# Nanobody design review: Arabidopsis SSL2

The target is STRICTOSIDINE SYNTHASE-LIKE 2 (SSL2) from Arabidopsis thaliana.

Target sequence: EGPKHGGESMLTVQIPDFRLIPTTGALGPESFVFDFFGDGPYTGLSDGRIVKWLANESRWIDFAVTTSAREGCEGPHEHQRTEHVCGRPLGLAFDKSTGDLYIADAYMGLLKVGPTGGVATQVLPRELNEALRFTNSLDINPRTGVVYFTDSSSVYQRRNYIGAMMSGDKTGRLMKYDNTKQVTTLLSNLAFVNGVALSQNGDYLLVVETAMCRILRYWLNETSVKSQSHDNYEIFAEGLPGFPDNIKRSPRGGFWVGLNTKHSKLTKFAMSNAWLGRAALGLPVDWMKVHSVWARYNGNGMAVRLSEDSGVILEVFEGKNENKWISISEVEEKDGTLWVGSVNTPFAGMYKI

Starting nanobody (VHH), numbered sequentially along the chain: QVQLVETGGGLVQPGGSLRLSCTASGFTFDDYAMNWVRQAPGKGLEWLSGISGNSGSISYADSVKGRFTISRDNAKNTLYLQMNSLQPDDTAVYFCAKDSYSDFWSGYLDYWGQGTQVTVSS

Here is the predicted structure of the unmutated complex.
Amino acid sequence: EGPKHGGESMLTVQIPDFRLIPTTGALGPESFVFDFFGDGPYTGLSDGRIVKWLANESRWIDFAVTTSAREGCEGPHEHQRTEHVCGRPLGLAFDKSTGDLYIADAYMGLLKVGPTGGVATQVLPRELNEALRFTNSLDINPRTGVVYFTDSSSVYQRRNYIGAMMSGDKTGRLMKYDNTKQVTTLLSNLAFVNGVALSQNGDYLLVVETAMCRILRYWLNETSVKSQSHDNYEIFAEGLPGFPDNIKRSPRGGFWVGLNTKHSKLTKFAMSNAWLGRAALGLPVDWMKVHSVWARYNGNGMAVRLSEDSGVILEVFEGKNENKWISISEVEEKDGTLWVGSVNTPFAGMYKI
Amino acid sequence: QVQLVETGGGLVQPGGSLRLSCTASGFTFDDYAMNWVRQAPGKGLEWLSGISGNSGSISYADSVKGRFTISRDNAKNTLYLQMNSLQPDDTAVYFCAKDSYSDFWSGYLDYWGQGTQVTVSS
């Protein structure tokens, strides 16, 4: 890539004190949240479970499930083939005032579960919830309780995400849900919208567009009556070295962004020409499997911490040798520890910095 | 070394009132938000209320809104919880907790007191 990345304080972090923590029975601890008491993290898994880490006992316990129909969901099998029945929790956030955990489940929509866990229930009225085809991420304003969430595509479900990446689809939406029980679209026409993060002061959101390798900033404190206008946003970061997934605020300032796969000018060119992607999708090839094999062979997951002011990269997380990640969906930083997740690993990473 | 010491717990009849205090030391008190949390017998932790370092932001859990009032006196390094209209369901150990940031909405609870018992029974 260009000399500006190499010359602008881009640092590769070496972290010698680390631990890989198995997620027995399932894959893909893709995102993490700690409850208000500092306990956890909680993470959603490939079989529709949400599990909680008990640090004192060094083990996961079952906390919640996103559907009551559990036959055939747990245990060894291709979880990708059962996600649409069992659920796939991708985003997690706590509502401080109630202790409820809100869940963005890729197939089951926007859900919540009480502080004692159990079977999550729909937050939105059925019609509105069923319109969510690929619920990906959320964040909650802890002062107001407003829930901000993303639907990555109204055309492609998660099990067909390669279509959302390759077809030129721009049906992604950023939305909010508040005390009025209303869903309001804040931004539309987004290309594989993914992670969302609220700023520390609640005055803006950062929103990931995976297929465009960029992050948008959406201003919330605008007094204009044009809140549904695209004028309320700007490009926060672009030209990222990989395809961004989740975004989380760092307690040291800035935002961590998981990058599933590094990209090249060739891959950017291919994805910028949707007719090539649509033509490839017409072939009798399992592109999801091709990509997963290629990624495992090349091992190219990473994460970056971006400056909150300028969106420039302050810090890079990338494993080497036996610490190499096939893909990284999220970094959650807490108390000098990085919790590292992936959509497809049977473990979470815990790295002390 | 951070220390938080709760006082003011006790036995009270339904409908009664109590005022809890929490004395803090070992950190710059007004730089950090403070919180009250409780744990009923055999149950999990329940956040009750938080107050920012400058008292500019205050919030309450739905379960106690209108009955409990949080306040702080930064000159005395003391956090308070005024509890009115107490019911048997309010029986719990009540903890004072320091937030990791000056705004209780941006962080998590990093230091806790040992708790004070509140029992509401006839």

All structures and effects on binding described here come from computation, and none has been measured.

## Asp99 to Ala, Ser102 to Tyr

The first candidate removes a charge from the binder's CDR3 with Asp99 to Ala and adds an aromatic ring to the same loop with Ser102 to Tyr. The starting design, which serves as the template, cannot be placed reliably on SSL2, so neither old residue has known partners. Predicted binding is equally poor after the changes. The placement remains uncertain, and neither change is kept.

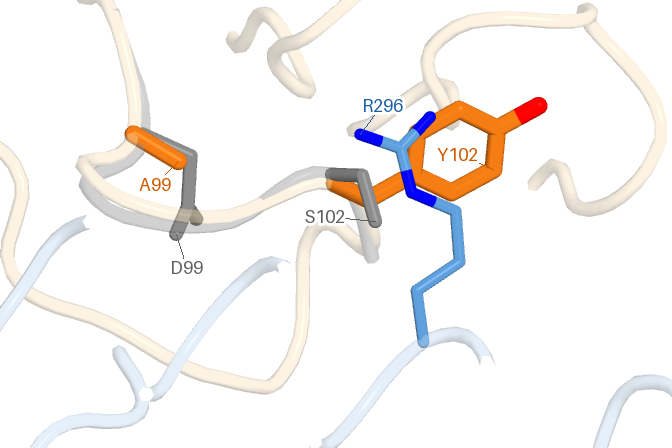
Asp99 to Ala and Ser102 to Tyr near target Arg296, with the old binder overlaid on the new pose, old side chains in gray, new ones in orange and target residues in blue. Throughout, dashed lines are the polar contacts of just the one model drawn; the text goes by what most predictions agree on, which may be fewer bonds.

## Gly53 to Trp, Ser57 to Asp, Ser102 to Tyr

Gly53 to Trp and Ser57 to Asp in CDR2 accompany Ser102 to Tyr, replacing small residues whose contacts are undefined. The combination is predicted neither to strengthen nor to weaken binding. The added bulk and negative charge yield no dependable pose, and the template stands.

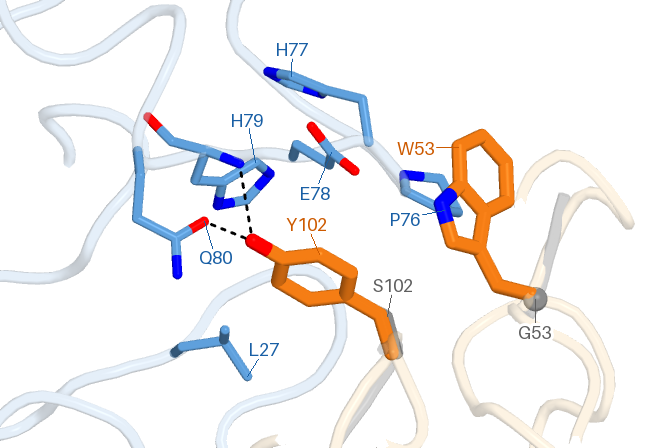
Ser102 to Tyr and Gly53 to Trp with target Leu27 and Pro76 through Gln80, the old binder overlaid on the new pose.

## Asp99 to Glu, Ser102 to Tyr

Asp99 to Glu lengthens the CDR3 acid by one carbon, alongside Ser102 to Tyr. Neither old residue has an assignable partner. The modelled complex is no more stable than before. Extra reach does not settle the binder in this background, and the pair is dropped.

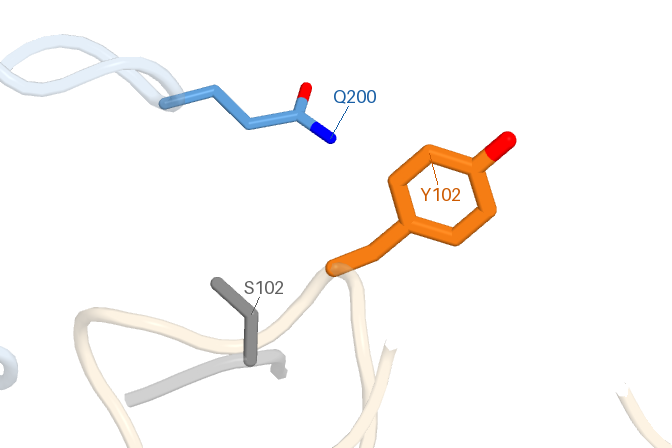
Ser102 to Tyr near target Gln200, with the old binder overlaid on the new pose.

## Gly53 to Ser, Ser102 to Tyr

This candidate combines Gly53 to Ser in CDR2 with Ser102 to Tyr, again at positions without established contacts. Binding is predicted to stay as poor as the template's. Like tryptophan, a small polar residue at position 53 leaves the pose unresolved, and the starting design is retained.

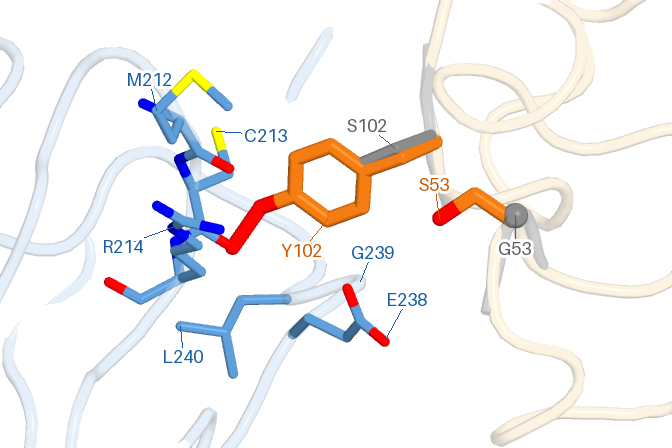
Ser102 to Tyr and Gly53 to Ser with target Met212 through Arg214 and Glu238 through Leu240, the old binder overlaid on the new pose.

## Ser59 to Asp, Ser102 to Tyr

Ser59 to Asp puts an acid farther along CDR2, together with Ser102 to Tyr. What either serine touches is unknown. The pair leaves predicted stability unchanged and gives no trustworthy interface to interpret, so it is set aside.

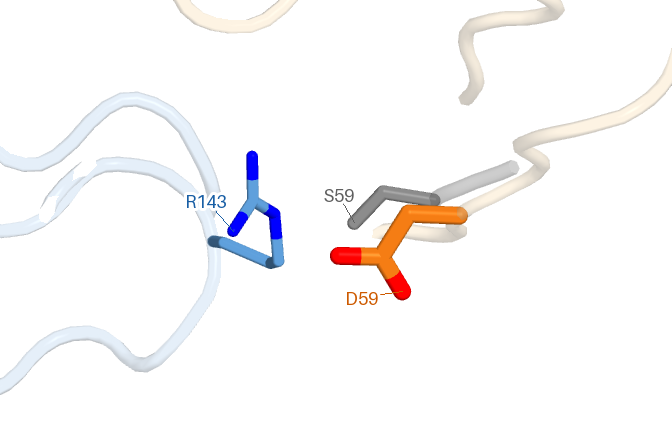
Ser59 to Asp, shown with target Arg143.

## Ser102 to Tyr, Leu109 to Met

Leu109 to Met exchanges a branched hydrophobic side chain in CDR3 for a more flexible one, paired with Ser102 to Tyr. The old residues have no defined contacts. Predicted binding is just as poor, and the pose is still uncertain. This candidate nevertheless becomes the template, carrying Tyr102 and Met109 forward without evidence that either helps.

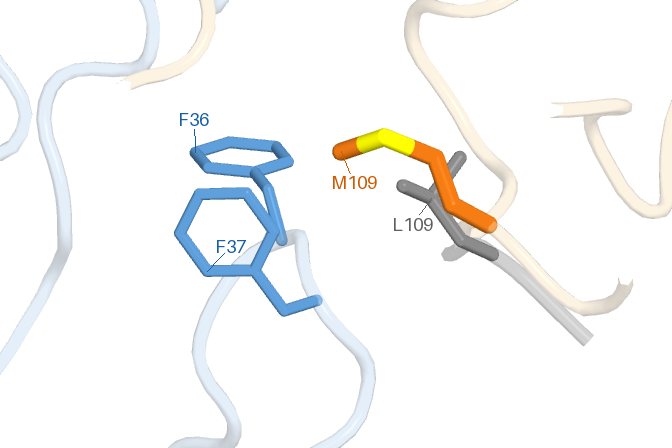
Leu109 to Met, shown with target Phe36 and Phe37.

## Asn35 to Ser, Met109 to Leu

Asn35 to Ser shortens a polar side chain in CDR1, while Met109 to Leu restores the original CDR3 residue. Neither position has reliable contacts in the template. The changes are predicted neither to stabilize nor to destabilize the complex. The binder still has no settled site, and Asn35 and Met109 stay.

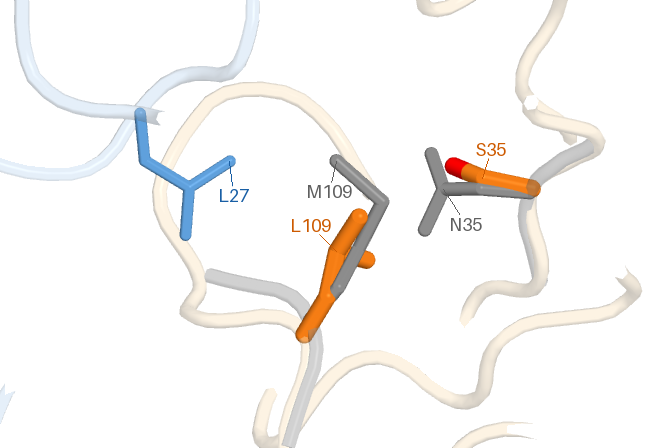
Met109 to Leu and Asn35 to Ser with target Leu27, the old binder overlaid on the new pose.

## Tyr108 to Arg

Tyr108 to Arg replaces a CDR3 aromatic residue of undetermined contacts with a long, positively charged one. Computed binding remains at the same poor level. With neither version placed credibly, the comparison says little about this position, and the template keeps Tyr108.

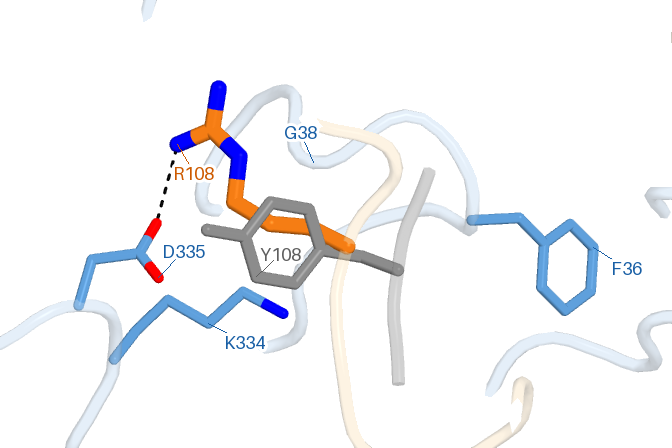
Tyr108 to Arg, shown with target Phe36, Gly38, Lys334 and Asp335.

## Thr7 to Ser, Ser57 to Asp, Trp105 to Tyr

The changes are Thr7 to Ser in the framework, Ser57 to Asp in CDR2 and Trp105 to Tyr in CDR3. None of the old residues has known partners. Together the changes are predicted to strengthen binding, and the candidate becomes the template.

The binder now adopts an interpretable pose. Its Asp57 forms a salt bridge with Arg143 in a target loop, while Tyr105 rests against target Pro142 and Arg143 and hydrogen-bonds to that arginine. Binder Ser7 makes no lasting contact. An acid and a polar aromatic ring both suit an arginine, so engagement of Arg143 plausibly explains the gain. No change can be credited alone, and Asp57 brings no predicted benefit in its earlier combination with Trp53 and Tyr102.

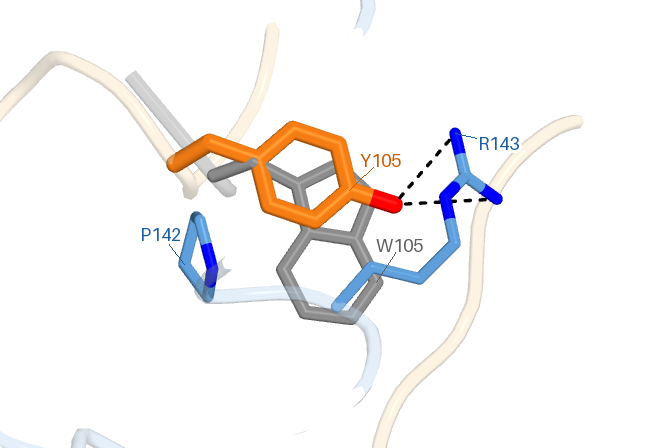
Trp105 to Tyr, shown with target Pro142 and Arg143.

## Ser106 to Trp

Ser106 to Trp replaces a small CDR3 residue that hydrogen-bonds to target Gln200. The change is predicted to destabilize the complex. The binder loses its defined pose, leaving no new contacts to read. Perhaps this version of the loop cannot accommodate the indole or make up for the missing hydrogen bond. The template is unchanged.

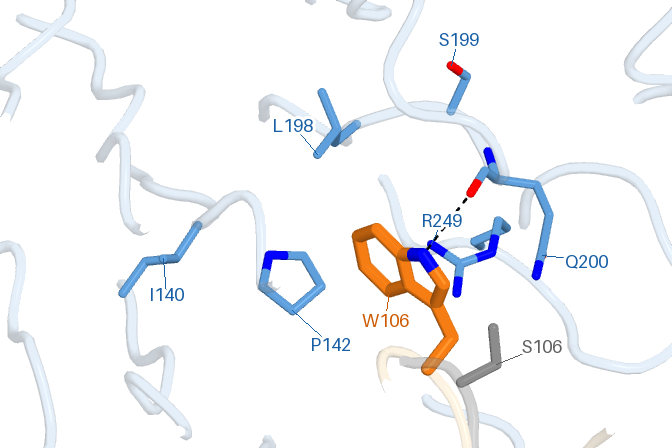
Ser106 to Trp, shown with target Ile140, Pro142, Leu198 through Gln200 and Arg249.

## Gln1 to Glu, Tyr105 to Ser

Gln1 to Glu alters a framework residue with no persistent target contact, and Tyr105 to Ser removes the CDR3 ring lying against target Pro142 and Arg143. The pair is predicted to weaken binding and is not kept. The pose again becomes uncertain. Losing the tyrosine's packing and its hydrogen bond to Arg143 is the likelier cause, although the two changes are not tested separately.

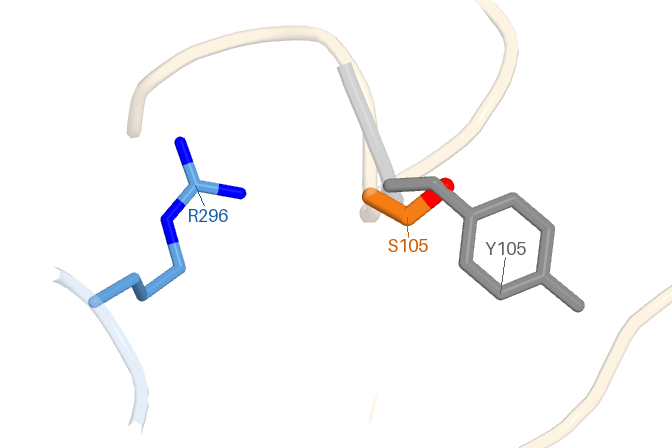
Tyr105 to Ser near target Arg296, with the old binder overlaid on the new pose.

## Ala33 to Trp, Asp99 to Glu, Phe104 to Thr, Ser106 to Trp

Ala33 to Trp in CDR1 joins Asp99 to Glu, Phe104 to Thr and Ser106 to Trp in CDR3. In the template, Ala33 has no consistent partner, Asp99 only grazes target Lys96, Phe104 makes a backbone hydrogen bond to that lysine, and Ser106 hydrogen-bonds to target Gln200. The set is predicted to stabilize the complex, and all four changes carry forward.

Binder Glu99 now forms salt bridges with target Lys96 and Arg143, probably because it reaches farther than aspartate. Trp33 lies against target Arg143, Thr104 against Gln200, and Trp106 against Phe36, Pro142 and Arg249. Elsewhere, binder Tyr105 gains packing with target Gln200, as does Tyr108 with Phe36. In exchange, target Arg143 loses its salt bridge to Asp57 and its hydrogen bond to Tyr105, and target Gln200 loses its hydrogen bond to binder Asp103.

Context evidently matters. Trp106 alone is unfavorable in the same template, and Glu99 does not help the earlier binder that lacks a pose. The accompanying changes may let CDR3 accommodate the indole, but the gain belongs to the set.

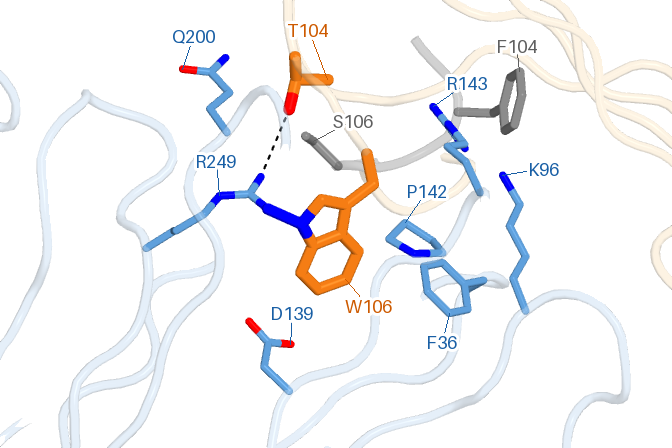
Ser106 to Trp and Phe104 to Thr, shown with target Phe36, Lys96, Asp139, Pro142, Arg143, Gln200 and Arg249.

## Asp103 to Tyr

Asp103 to Tyr places a ring at a CDR3 position that only brushes target Gln200 and Asn201. Binding is predicted to weaken, so Asp103 stays.

Tyr103 forms a main-chain hydrogen bond with the backbone of target Arg252 and sits against Gly253. Binder Tyr102 and Thr104 gain backbone hydrogen bonds to target Gln200, and Thr104 also meets Pro251. However, binder Tyr101, Tyr105 and Trp106 lose their packing with target Pro251, Gln200 and Arg249, respectively. The larger residue appears to rearrange the loop, giving up aromatic contacts that may be worth more than the new bonds.

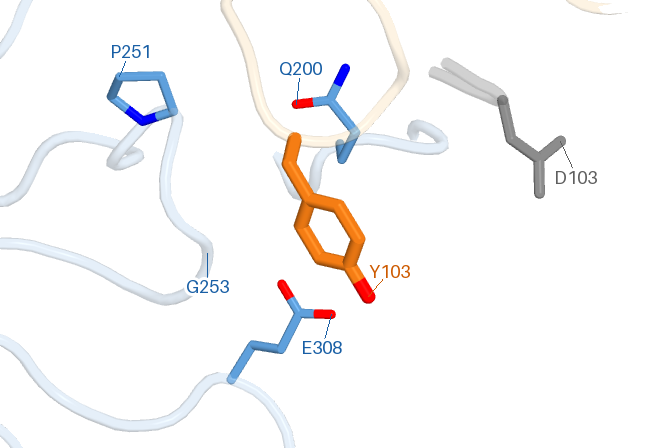
Asp103 to Tyr with target Gln200, Pro251, Gly253 and Glu308, the old binder overlaid on the new pose.

## Gly50 to Glu

Gly50 to Glu adds an acidic side chain at a CDR2 position with no sustained target contact. This change is predicted to strengthen binding and enters the template.

Glu50 forms salt bridges with target Lys96 and Arg143, the same residues that binder Glu99 engages. Because the change comes alone, the benefit can be assigned to it. The likely reason is that these two target loops present enough positive charge to favor another carboxylate, and glutamate spans a gap that glycine leaves open.

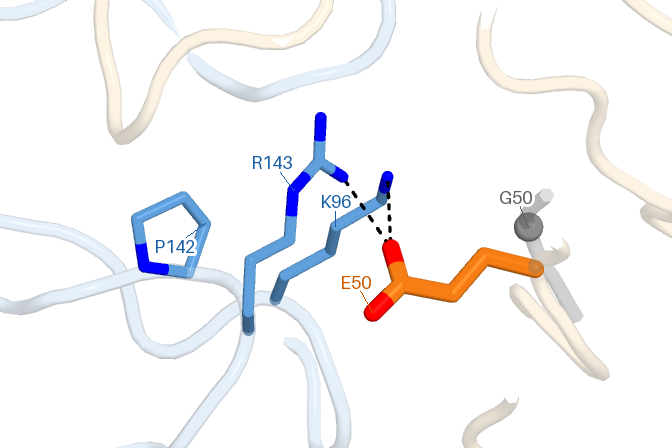
Gly50 to Glu, shown with target Lys96, Pro142 and Arg143.

## Asp103 to Thr

Asp103 to Thr substitutes a small neutral residue for the CDR3 acid, which now has only marginal contact with target Asn201. Predicted stability is about the same, and the template stands.

Thr103 has no regular partner. Binder Tyr101 gains contact with target Gln200, Thr104 hydrogen-bonds to Asn201, and Trp106 meets Asn141, without a clear net benefit. Taken with the tyrosine result, this suggests that position 103 can do without its charge but may not tolerate much bulk.

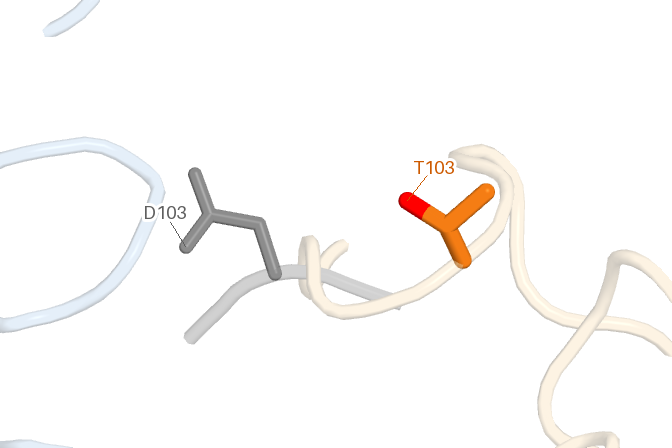
Asp103 to Thr, with the old binder overlaid on the new pose and no target residue near enough to draw.

## Ser55 to Gly

Ser55 to Gly removes a CDR2 side chain that does not steadily engage SSL2. Binding is predicted to be essentially unaffected, and the change is not adopted. Gly55 also lacks a partner, consistent with a position outside the interface. Binder Thr104 gains a hydrogen bond to target Gln200, while Trp106 contacts target Asn141 and hydrogen-bonds to the Ser199 backbone. Here too, additional contacts do not amount to a better design.

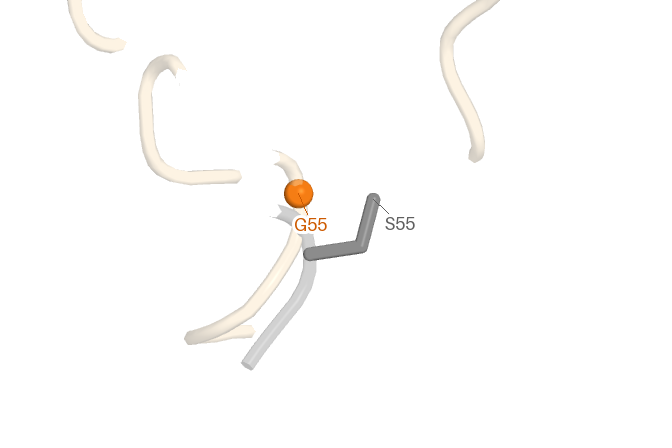
Ser55 to Gly, with no target residue near enough to draw.

## Leu48 to Val, Ser55 to Gly, Trp112 to Arg

The framework changes Leu48 to Val and Trp112 to Arg come with Ser55 to Gly in CDR2. Of the old residues, only Trp112 holds a target contact, against Phe37. The combination is predicted to destabilize the complex slightly and is not kept.

None of the new residues makes a lasting contact, and the pose shifts. Binder Thr104 gains packing and a hydrogen bond with target Gln200, and Tyr105 meets target Asn141. Since Gly55 alone is roughly neutral and position 48 has no steady partner, the lost aromatic contact is the most plausible cause.

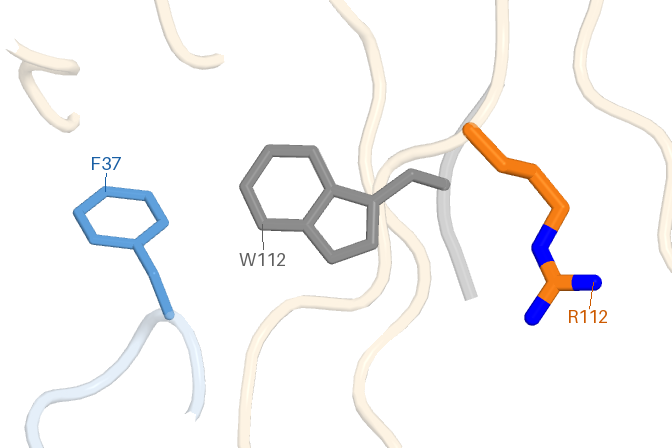
Trp112 to Arg within the combined candidate, shown with target Phe37.

## Trp112 to Arg

Trp112 to Arg now comes alone, replacing the framework indole that lies against target Phe37. It is predicted to weaken binding, and the template keeps Trp112.

Arg112 finds no stable partner and the binder shifts, separating its Tyr108 from target Phe36. Binder Asp103 gains a backbone hydrogen bond to target Gln200, Thor104 rests against that glutamine, and Tyr105 hydrogen-bonds to target Asn141, but these do not compensate. A charged side chain probably suits the phenylalanine patch less well than an indole. The contacts do not clearly explain why the penalty is milder alongside Val48 and Gly55.

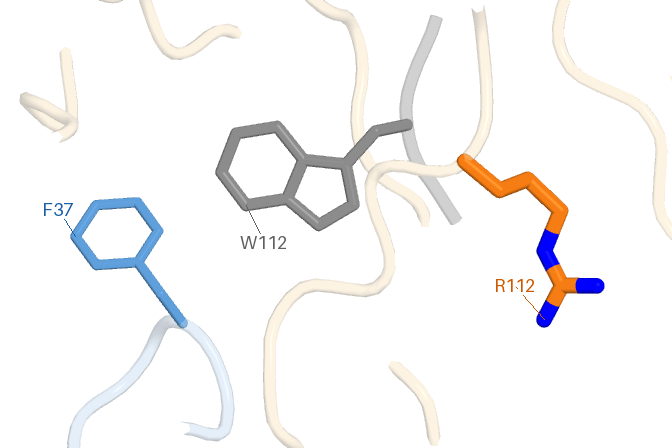
Trp112 to Arg alone, shown with target Phe37.

## The resulting design and what SSL2 favors

The best design overall is the template established by Gly50 to Glu: QVQLVESGGGLVQPGGSLRLSCTASGFTFDDYWMNWVRQAPGKGLEWLSEISGNSGDISYADSVKGRFTISRDNAKNTLYLQMNSLQPDDTAVYFCAKESYYDTYWGYMDYWGQGTQVTVSS

It differs from the start by Ser7, Trp33, Glu50, Asp57, Glu99, Tyr102, Thr104, Tyr105, Trp106 and Met109. Its predicted binding is far better than the starting design's, although confidence in the modelled interface is only moderate.

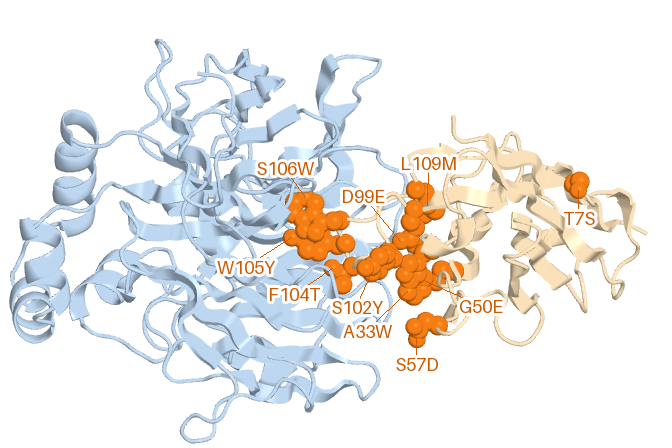
The whole final complex, with the target in pale blue, the binder in pale orange and side chains that differ from the start as orange spheres.

The predictions favor long acidic side chains facing the target's Lys96 and Arg143 loops. Binder Glu50 and Glu99 each pair with both residues, and Glu50 has the clearest individual support. Around them, binder Trp33 covers target Arg143, Asn35 hydrogen-bonds to Lys96, and framework Trp47 lies against Lys96 and Ser97.

They also favor hydrophobic cover for target Phe36 and Phe37. Binder framework residues Val37, Leu45 and Trp112 gather around Phe37, while Met109 touches both rings and shares a backbone hydrogen bond with Phe36. Binder Tyr108 contacts target Phe36, Gly38 and Lys334 and hydrogen-bonds to Asp335. Further CDR3 rings complete the interface, with Trp106 against target Arg249, Ser250 and Pro251, and Tyr101 against Pro251. Most of these roles are read from the model and are not isolated by a single change.

The predictions disfavor arginine at binder position 112, a bulky tyrosine at 103, and Trp106 introduced without its companion changes. Shrinking Tyr105 to serine also looks risky, though that evidence comes from a paired change in an earlier template. Threonine at 103 and glycine at 55 appear tolerated, but neither is predicted to strengthen binding.